# Interface variants of a nanobody against the CS domain of cytochrome b5 reductase 4

The starting design was a 116-residue nanobody modelled against the strands and adjoining loops of its target, the CS domain of human cytochrome b5 reductase 4. All structures were computed rather than measured, and each change in binding reflects how a predictive model rated that variant's interface.

Target sequence: PSYPSYDWFQTDSLVTIAIYTKQKDINLDSIIVDHQNDSFRAETIIKDCLYLIHIGLSHEVQEDFSVRVVESVGKIEIVLQKKENTSWDFLG

Starting design: QLQLVESGGGLVQAGGSLRLSCTASGSTALMGWFRQGPGKEREFVAVINIQTGNTYYVDSVKGRFTISRDNAKNTLYLQMNSLKSEDTAVYYCAAEDPGDPGEFYWGKGTRVTVSS

Co-folded model of the target and the binder:
């Protein structure tokens, strides 16, 4: 598997994880996100390569999430909702 | 609505340098630059994360272009060195609001022409 670069940003209520795949042909349906209160796992297959991210989150998140593909950059954004509206010092 | 205003474009000879600026009217998480050359699709150039300071560049500009930000002025810069004719394009500032991830705001663009 490949372990892509990622970054993140937040508001009081949201955490967004940005995953840079260097691939423009990202199929939204191939993206699998599995998370629990304080753990986050995302994987996708692009051109027969498995991309994997697994993070122990510093704070808890709600069950709902969304996934967006930014094809022009070659990145995936995953938006998580915070359980508590507090500023995170780090992602995980 | 987030407003983005670019400046600093112009005519420059190959091998020269130019600095673009972009001022944002509101809160941003990611700010970056795209460009569109004649008859080409708009392409990603560089991005900086306002909250982390991390940057990411397209390979064709690495080592020549530097993205940076002045937090006090809410202003994004693109320092372009060792310019080539293929860098000729309209350069667009782009931003992502942290409260509305996945939604991008665009400036009107500033033209850069690199002459031989």
């Amino acid at each position: 598997p490949s372990y892509p670069s990622y970054d993140w940003f937040q508001t009081d209520s949201l955490v967004t994880i940005a995953i840079y795949t260097k691939q423009k042909d990202i199929n939204l349906d191939s993206i699998i996100v599995d998370h629990q209160n304080d753990s986050f796992r995302a994987e996708t297959i692009i051109k027969d390569c498995l991309y994997l991210i697994h993070i122990g989150l510093s704070h808890e998140v709600q069950e709902d999430f969304s996934v967006r593909v930014v094809e022009s950059v070659g990145k995936i954004e995953i938006v998580l909702q915070k359980k508590e509206n507090t500023s995170w010092d780090f992602l995980g | 609505q987030l407003q983005l205003v670019e400046s600093g474009g112009g005519l420059v000879q190959a091998g020269g340098s130019l600095r673009l600026s972009c001022t944002a009217s509101g809160s941003t998480a990611l700010m970056g630059w795209f460009r569109q050359g004649p008859g080409k699709e708009r392409e990603f150039v560089a991005v900086i994360n306002i909250q982390t300071g991390n940057t990411y560049y397209v390979d064709s500009v690495k080592g020549r272009f530097t993205i940076s930000r002045d937090n006090a002025k809410n202003t994004l810069y693109l320092q372009m060195n060792s310019l080539k004719s293929e860098d000729t394009a309209v350069y667009y500032c782009a931003a992502e609001d942290p409260g509305d991830p996945g939604e991008f705001y665009w400036g009107k663009g500033t033209r850069v022409t690199v002459s031989s």

Numbering is sequential along each chain, not by an antibody scheme, and residues belong to the nanobody unless assigned to the target. Asn49, Thr52 and Asn54 hydrogen bonded to target Asp7, while Ala29, Leu30, Gln51, Pro98 and Pro101 surrounded target Phe9. Phe34, Phe44 and Phe104 covered target Val70, Ser72 and Val73, and Glu96 paired with target Lys75. Each variant was built on, and compared with, the best design so far, termed the template.

## The strand bearing target Asp7 and Phe9

Thr52His/Gly102Asp replaced a threonine bonded to target Asp7 and a glycine whose backbone bonded to target Glu77. Predicted stability was essentially unchanged, and the template was kept. His52 lay against target Trp8 and bonded to its backbone, while Asp102 and Glu96 formed salt bridges with target Arg68. These gains may have been offset by Pro101 losing its packing against target Phe9, Thr16 and Val79.

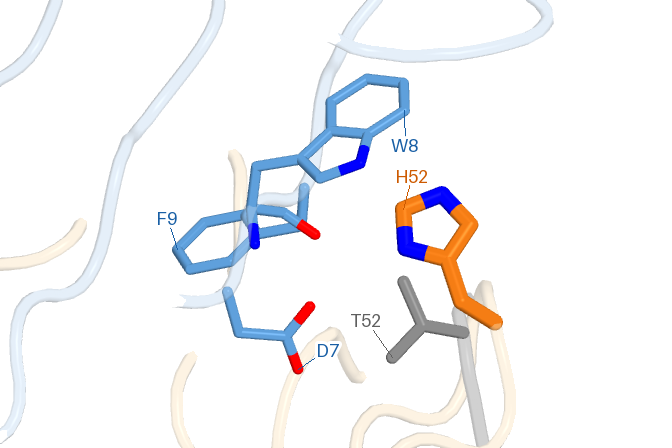
Thr52His near target Asp7, Trp8 and Phe9, with the old side chain gray, the new one orange and target residues blue. These views use one predicted model apiece and draw its polar contacts as dashes; only those that persist from model to model count as bonds in the text.

Asn49Phe/Gln51Ile altered two amides: Asn49 bonded to target Asp7 and the Trp8 backbone, and Gln51 touched target Phe9 and bonded to the Gln10 backbone. The pair was predicted to destabilize the complex severely. No reliable pose emerged, perhaps because neither new side chain could supply those hydrogen bonds.

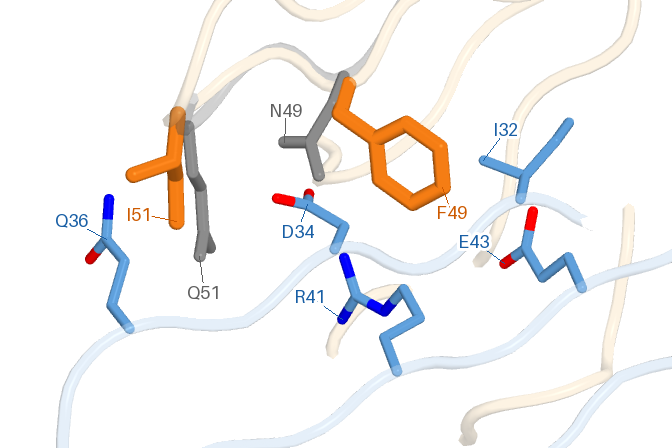
Asn49Phe/Gln51Ile, template superposed, with target Ile32, Asp34 and Arg41.

Leu30Asn/Asn49Phe/Gln51Leu changed the same amides and a leucine resting on target Phe9. A large predicted destabilization followed, with the nanobody's placement uncertain. Lost hydrogen bonds were again a plausible cause.

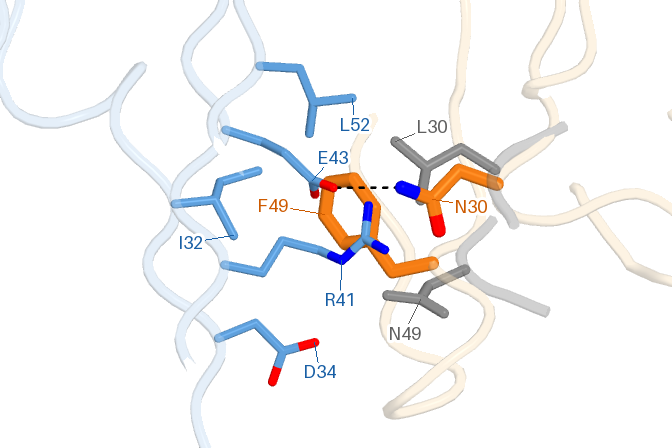
Asn49Phe and Leu30Asn, template superposed, with target Ile32, Arg41 and Leu52.

In Ala29Val/Gln51Met/Tyr56Trp, the first two positions had touched target Phe9 and the third target Tyr20. The complex was predicted to be far less stable and had no dependable geometry. Added bulk or the missing Gln51 amide could have been responsible.

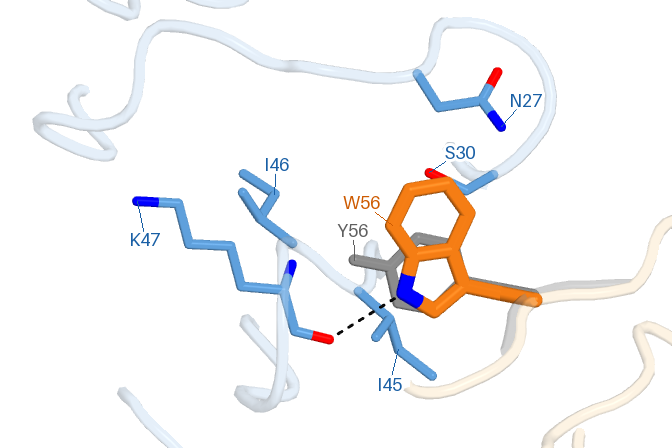
Tyr56Trp, template superposed, with target Asn27, Ile45 and Lys47.

Asn49Phe/Gln51Asn/Gly99Glu combined mutations of both strand-binding amides with one at a glycine that grazed target Thr11 and Leu14. It was predicted to destabilize the complex greatly, leaving the binding mode unresolved. A shorter amide at position 51 was evidently insufficient in this combination.

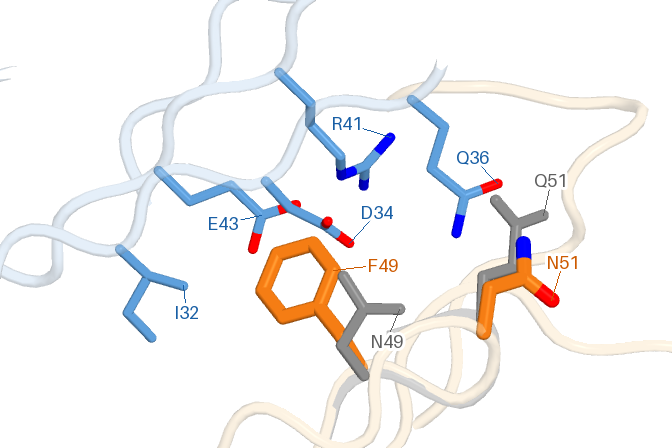
Asn49Phe and Gln51Asn, template superposed, with target Asp34, Gln36 and Arg41.

## The nanobody loops around target Phe9

Leu30Asn/Asp97Ser/Gly99Glu replaced the leucine on target Phe9, an aspartate without a steady partner, and the glycine near target Thr11. This variant was predicted to stabilize the complex and became the template. Glu99 packed against target Thr11 and Tyr56 reached target Asp7, whereas Asn30 and Ser97 only brushed the surface. The added packing may have helped, although no mutation could be credited individually.

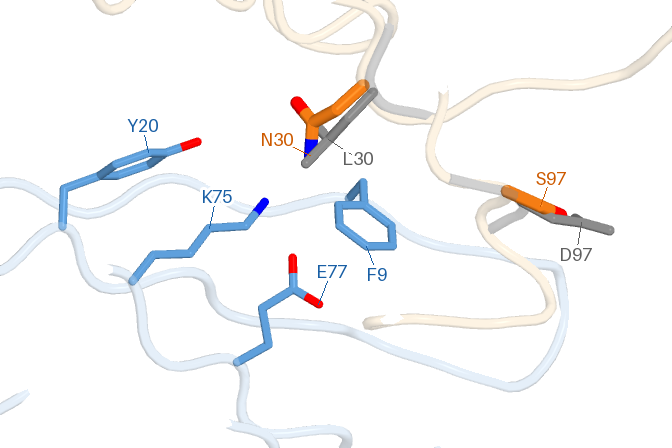
Leu30Asn and Asp97Ser with target Phe9, Lys75 and Glu77.

Thr52Tyr/Glu96Tyr/Pro101Ser involved the threonine bonded to target Asp7, the glutamate paired with target Lys75, and the proline lying on target Phe9, Thr16 and Val79. Predicted stability fell sharply, and no trustworthy pose remained. Disturbing three anchoring contacts together probably exceeded what the interface could absorb.

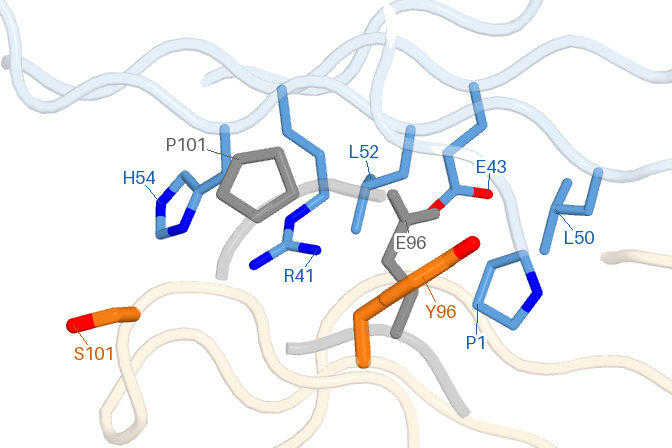
Glu96Tyr and Pro101Ser, template superposed, with target Arg41, Leu50 and His54.

Ala29Glu/Pro98Tyr/Gly102Tyr changed two neighbours of target Phe9 and the glycine bonded to target Glu77. The result was a much less stable predicted complex of uncertain arrangement. These compact residues may have occupied spaces too tight for their replacements.

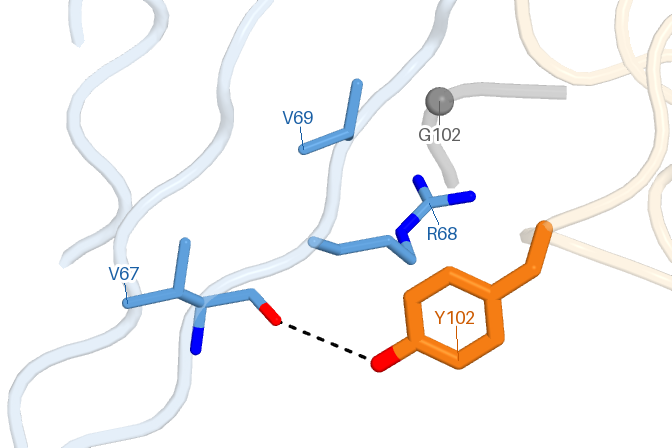
Gly102Tyr, template superposed, with target Val67, Arg68 and Val69.

In Ala29Met/Glu96Phe/Glu99Tyr, the original residues had contacted target Phe9, Lys75 and Thr11, respectively. Together the mutations were predicted to destabilize the complex heavily. Without a credible structure, loss of the Glu96 salt bridge and crowding near target Phe9 remained only candidate explanations.

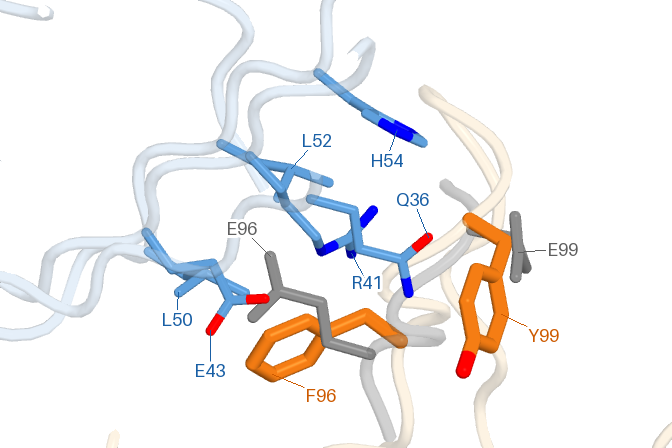
Glu96Phe and Glu99Tyr, template superposed, with target Arg41, Glu43 and Leu52.

Gly102Asn added a side chain where the backbone had bonded to target Glu77. The mutation was predicted to destabilize the complex. Asn102, Glu96 and Phe104 all engaged target Arg68, but Glu96 and Pro98 left target Phe9, and Phe34 left target Ser72. As in the Asp102 variant, contact with that arginine seemed to come at the expense of packing elsewhere.

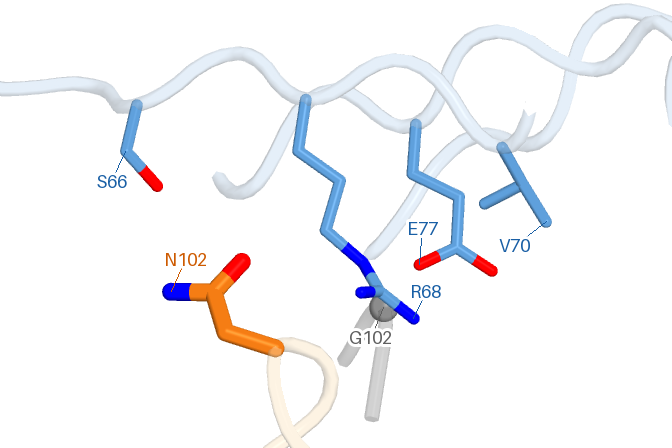
Gly102Asn with target Arg68, Val70 and Glu77.

## The polar cluster and neighbouring packing sites

Asn49Phe/Gln51Leu exchanged the amides bonded to target Asp7, Trp8 and Gln10 for hydrophobic groups. On this template too, the predicted destabilization was large and the pose unreliable, suggesting that the newer contacts could not substitute for those bonds.

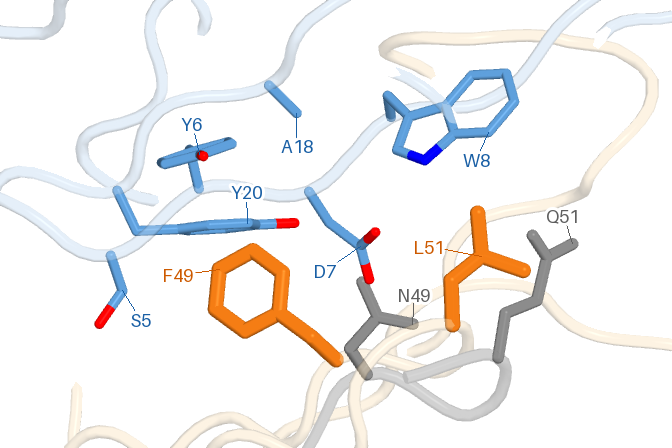
Asn49Phe/Gln51Leu, template superposed, with target Asp7, Trp8 and Tyr20.

Asn30Thr replaced a residue in marginal contact with target Phe9, Lys75 and Glu77. It was predicted to stabilize the complex slightly and was carried forward. Thr30 packed against target Phe9, its methyl group plausibly suiting the ring better than an amide.

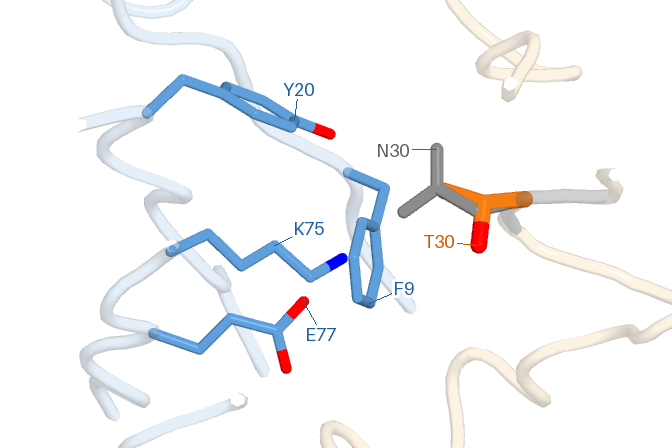
Asn30Thr with target Phe9, Tyr20, Lys75 and Glu77.

Thr30Met then lengthened this side chain beside target Phe9. Predicted stability declined, so threonine stayed. Met30 still touched the ring and Tyr56 gained contacts with target Ser5 and Tyr6, but Thr52 lost packing against target Asp7, as did Phe104 against target Val73. The backbone bond to target Arg68 passed from Pro101 to Gly102, suggesting that methionine shifted the nanobody's seating.

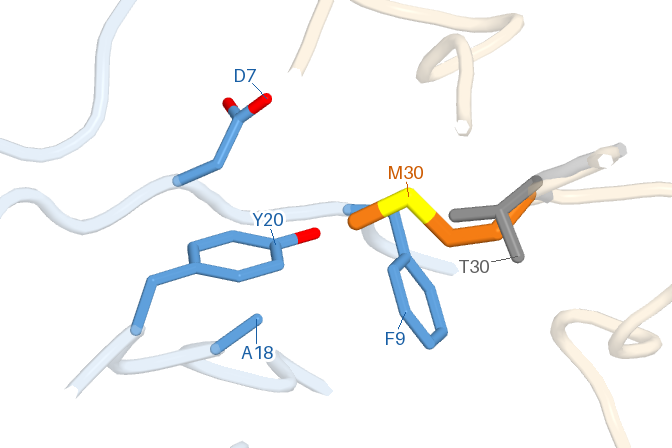
Thr30Met with target Asp7, Phe9 and Tyr20.

Asn49His/Pro98Gln/Gly102Tyr altered partners of target Asp7, Phe9 and Glu77, respectively. The variant was predicted to be far less stable in complex and could not be placed with confidence. Both hydrogen bonding and loop shape may have suffered.

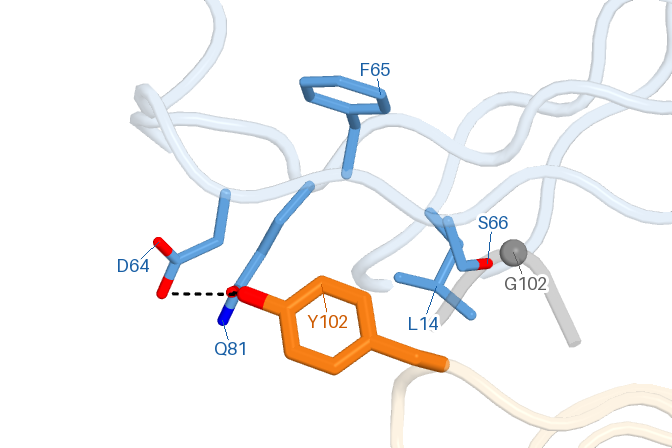
Gly102Tyr, template superposed, with target Leu14, Phe65 and Gln81.

Thr52Trp/Pro98Ser enlarged a residue bonded to target Asp7 and removed a proline from beside target Phe9. Strong destabilization was predicted, with no settled pose. Either the indole's bulk or a more flexible loop might have accounted for it.

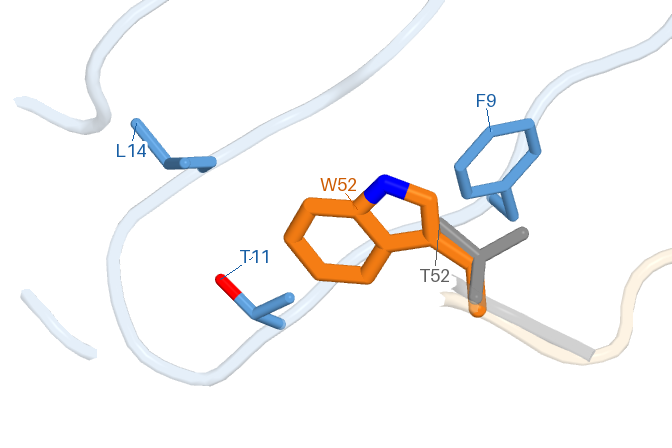
Thr52Trp, template superposed, with target Phe9, Thr11 and Leu14.

Gln51Leu/Phe104Asp replaced the glutamine bonded to target Gln10 and the ring covering target Val70 and Val73. These mutations were predicted to destabilize the complex profoundly, and its geometry was indeterminate. A carboxylate would poorly suit two valines, though the lost glutamine bond could also have contributed.

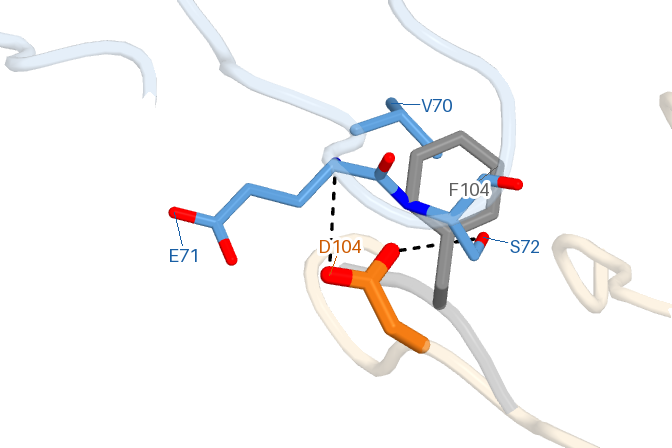
Phe104Asp, template superposed, with target Val70, Glu71 and Ser72.

Asn49Phe alone changed the residue bridging target Asp7 and the Trp8 backbone. It sufficed for a large predicted destabilization, without a convincing pose. A phenyl ring cannot make either hydrogen bond and may not have fitted. This mutation could therefore explain the earlier variants containing it, leaving the effects of their other mutations unknown.

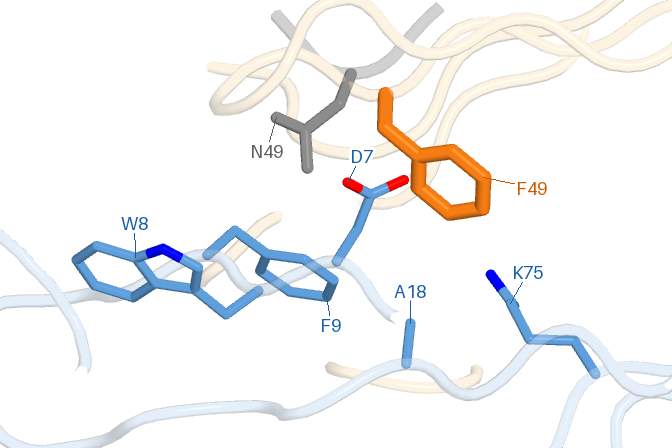
Asn49Phe with target Asp7, Trp8 and Phe9.

## The surface around target Tyr20

Asn54Tyr replaced another amide hydrogen bonded to target Asp7. It was predicted to leave stability about the same and was not retained. Tyr54 lay against target Asp7 and Tyr20, Thr52 reached target Trp8, and Tyr56 traded target Asp7 for Lys22 and Val73. New packing apparently compensated for the lost bond.

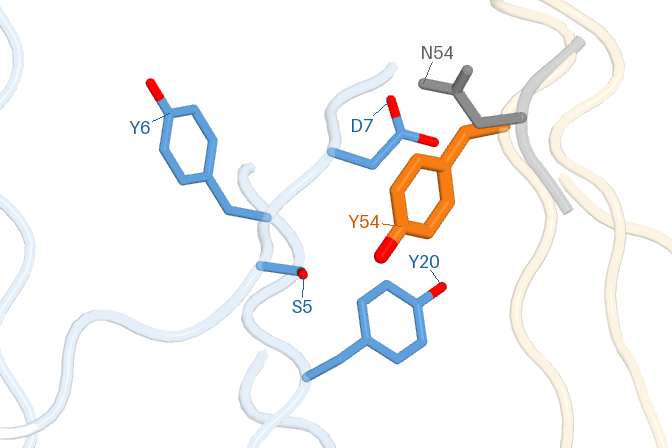
Asn54Tyr with target Tyr6, Asp7 and Tyr20.

Val47Glu/Ser97Asp changed a valine touching target Tyr20 and restored the starting aspartate at a position lacking steady contact. The pair was predicted to stabilize the complex and was adopted. Glu47 kept the packing, hydrogen bonded to target Tyr20 and formed a salt bridge with target Lys75, although Thr30 lost its contact with target Phe9 and Phe104 with target Val73. Asp97 found no steady partner, making Glu47 the likelier contributor, but the two were not tested separately.

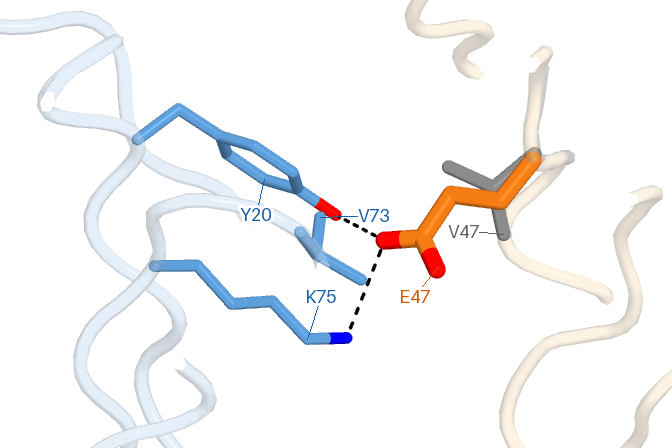
Val47Glu with target Tyr20, Val73 and Lys75.

## The interface as a whole

The Val47Glu/Ser97Asp variant ranked highest, with a predicted complex far more stable than that of the starting design. Its net mutations were Leu30Thr/Val47Glu/Gly99Glu, and its confidently modelled interface also included a hydrogen bond from Tyr56 to target Asp7 and a salt bridge from Asp100 to target Arg68.

Final design: QLQLVESGGGLVQAGGSLRLSCTASGSTATMGWFRQGPGKEREFVAEINIQTGNTYYVDSVKGRFTISRDNAKNTLYLQMNSLKSEDTAVYYCAAEDPEDPGEFYWGKGTRVTVSS

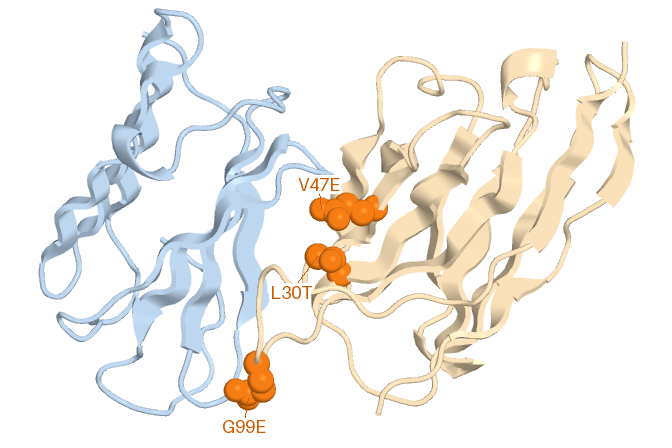
The final complex, with the target pale blue, the nanobody pale orange and side chains differing from the start as orange spheres.

The predictions favored a binder that met the target's Asp7 to Gln10 strand with hydrogen-bonding side chains, most clearly Asn49, supported by Gln51, Thr52 and Tyr56, while position 54 tolerated tyrosine. Around target Phe9 they favored compact Ala29, Pro98 and Pro101, with threonine preferred to asparagine or methionine at position 30. Phenylalanines at 34, 44 and 104 covered the patch around target Val70 and Val73. Acidic residues at 47, 96 and 100 complemented target Lys75 and Arg68, and Glu99 rested on target Thr11.

The predictions argued directly against phenylalanine at 49 and asparagine at 102, where no variant improved on glycine. Larger residues at 29, hydrophobic ones at 51, aromatics at 96, charge at 104 and removal of either proline also appeared unfavorable, although that evidence came only from combined mutations.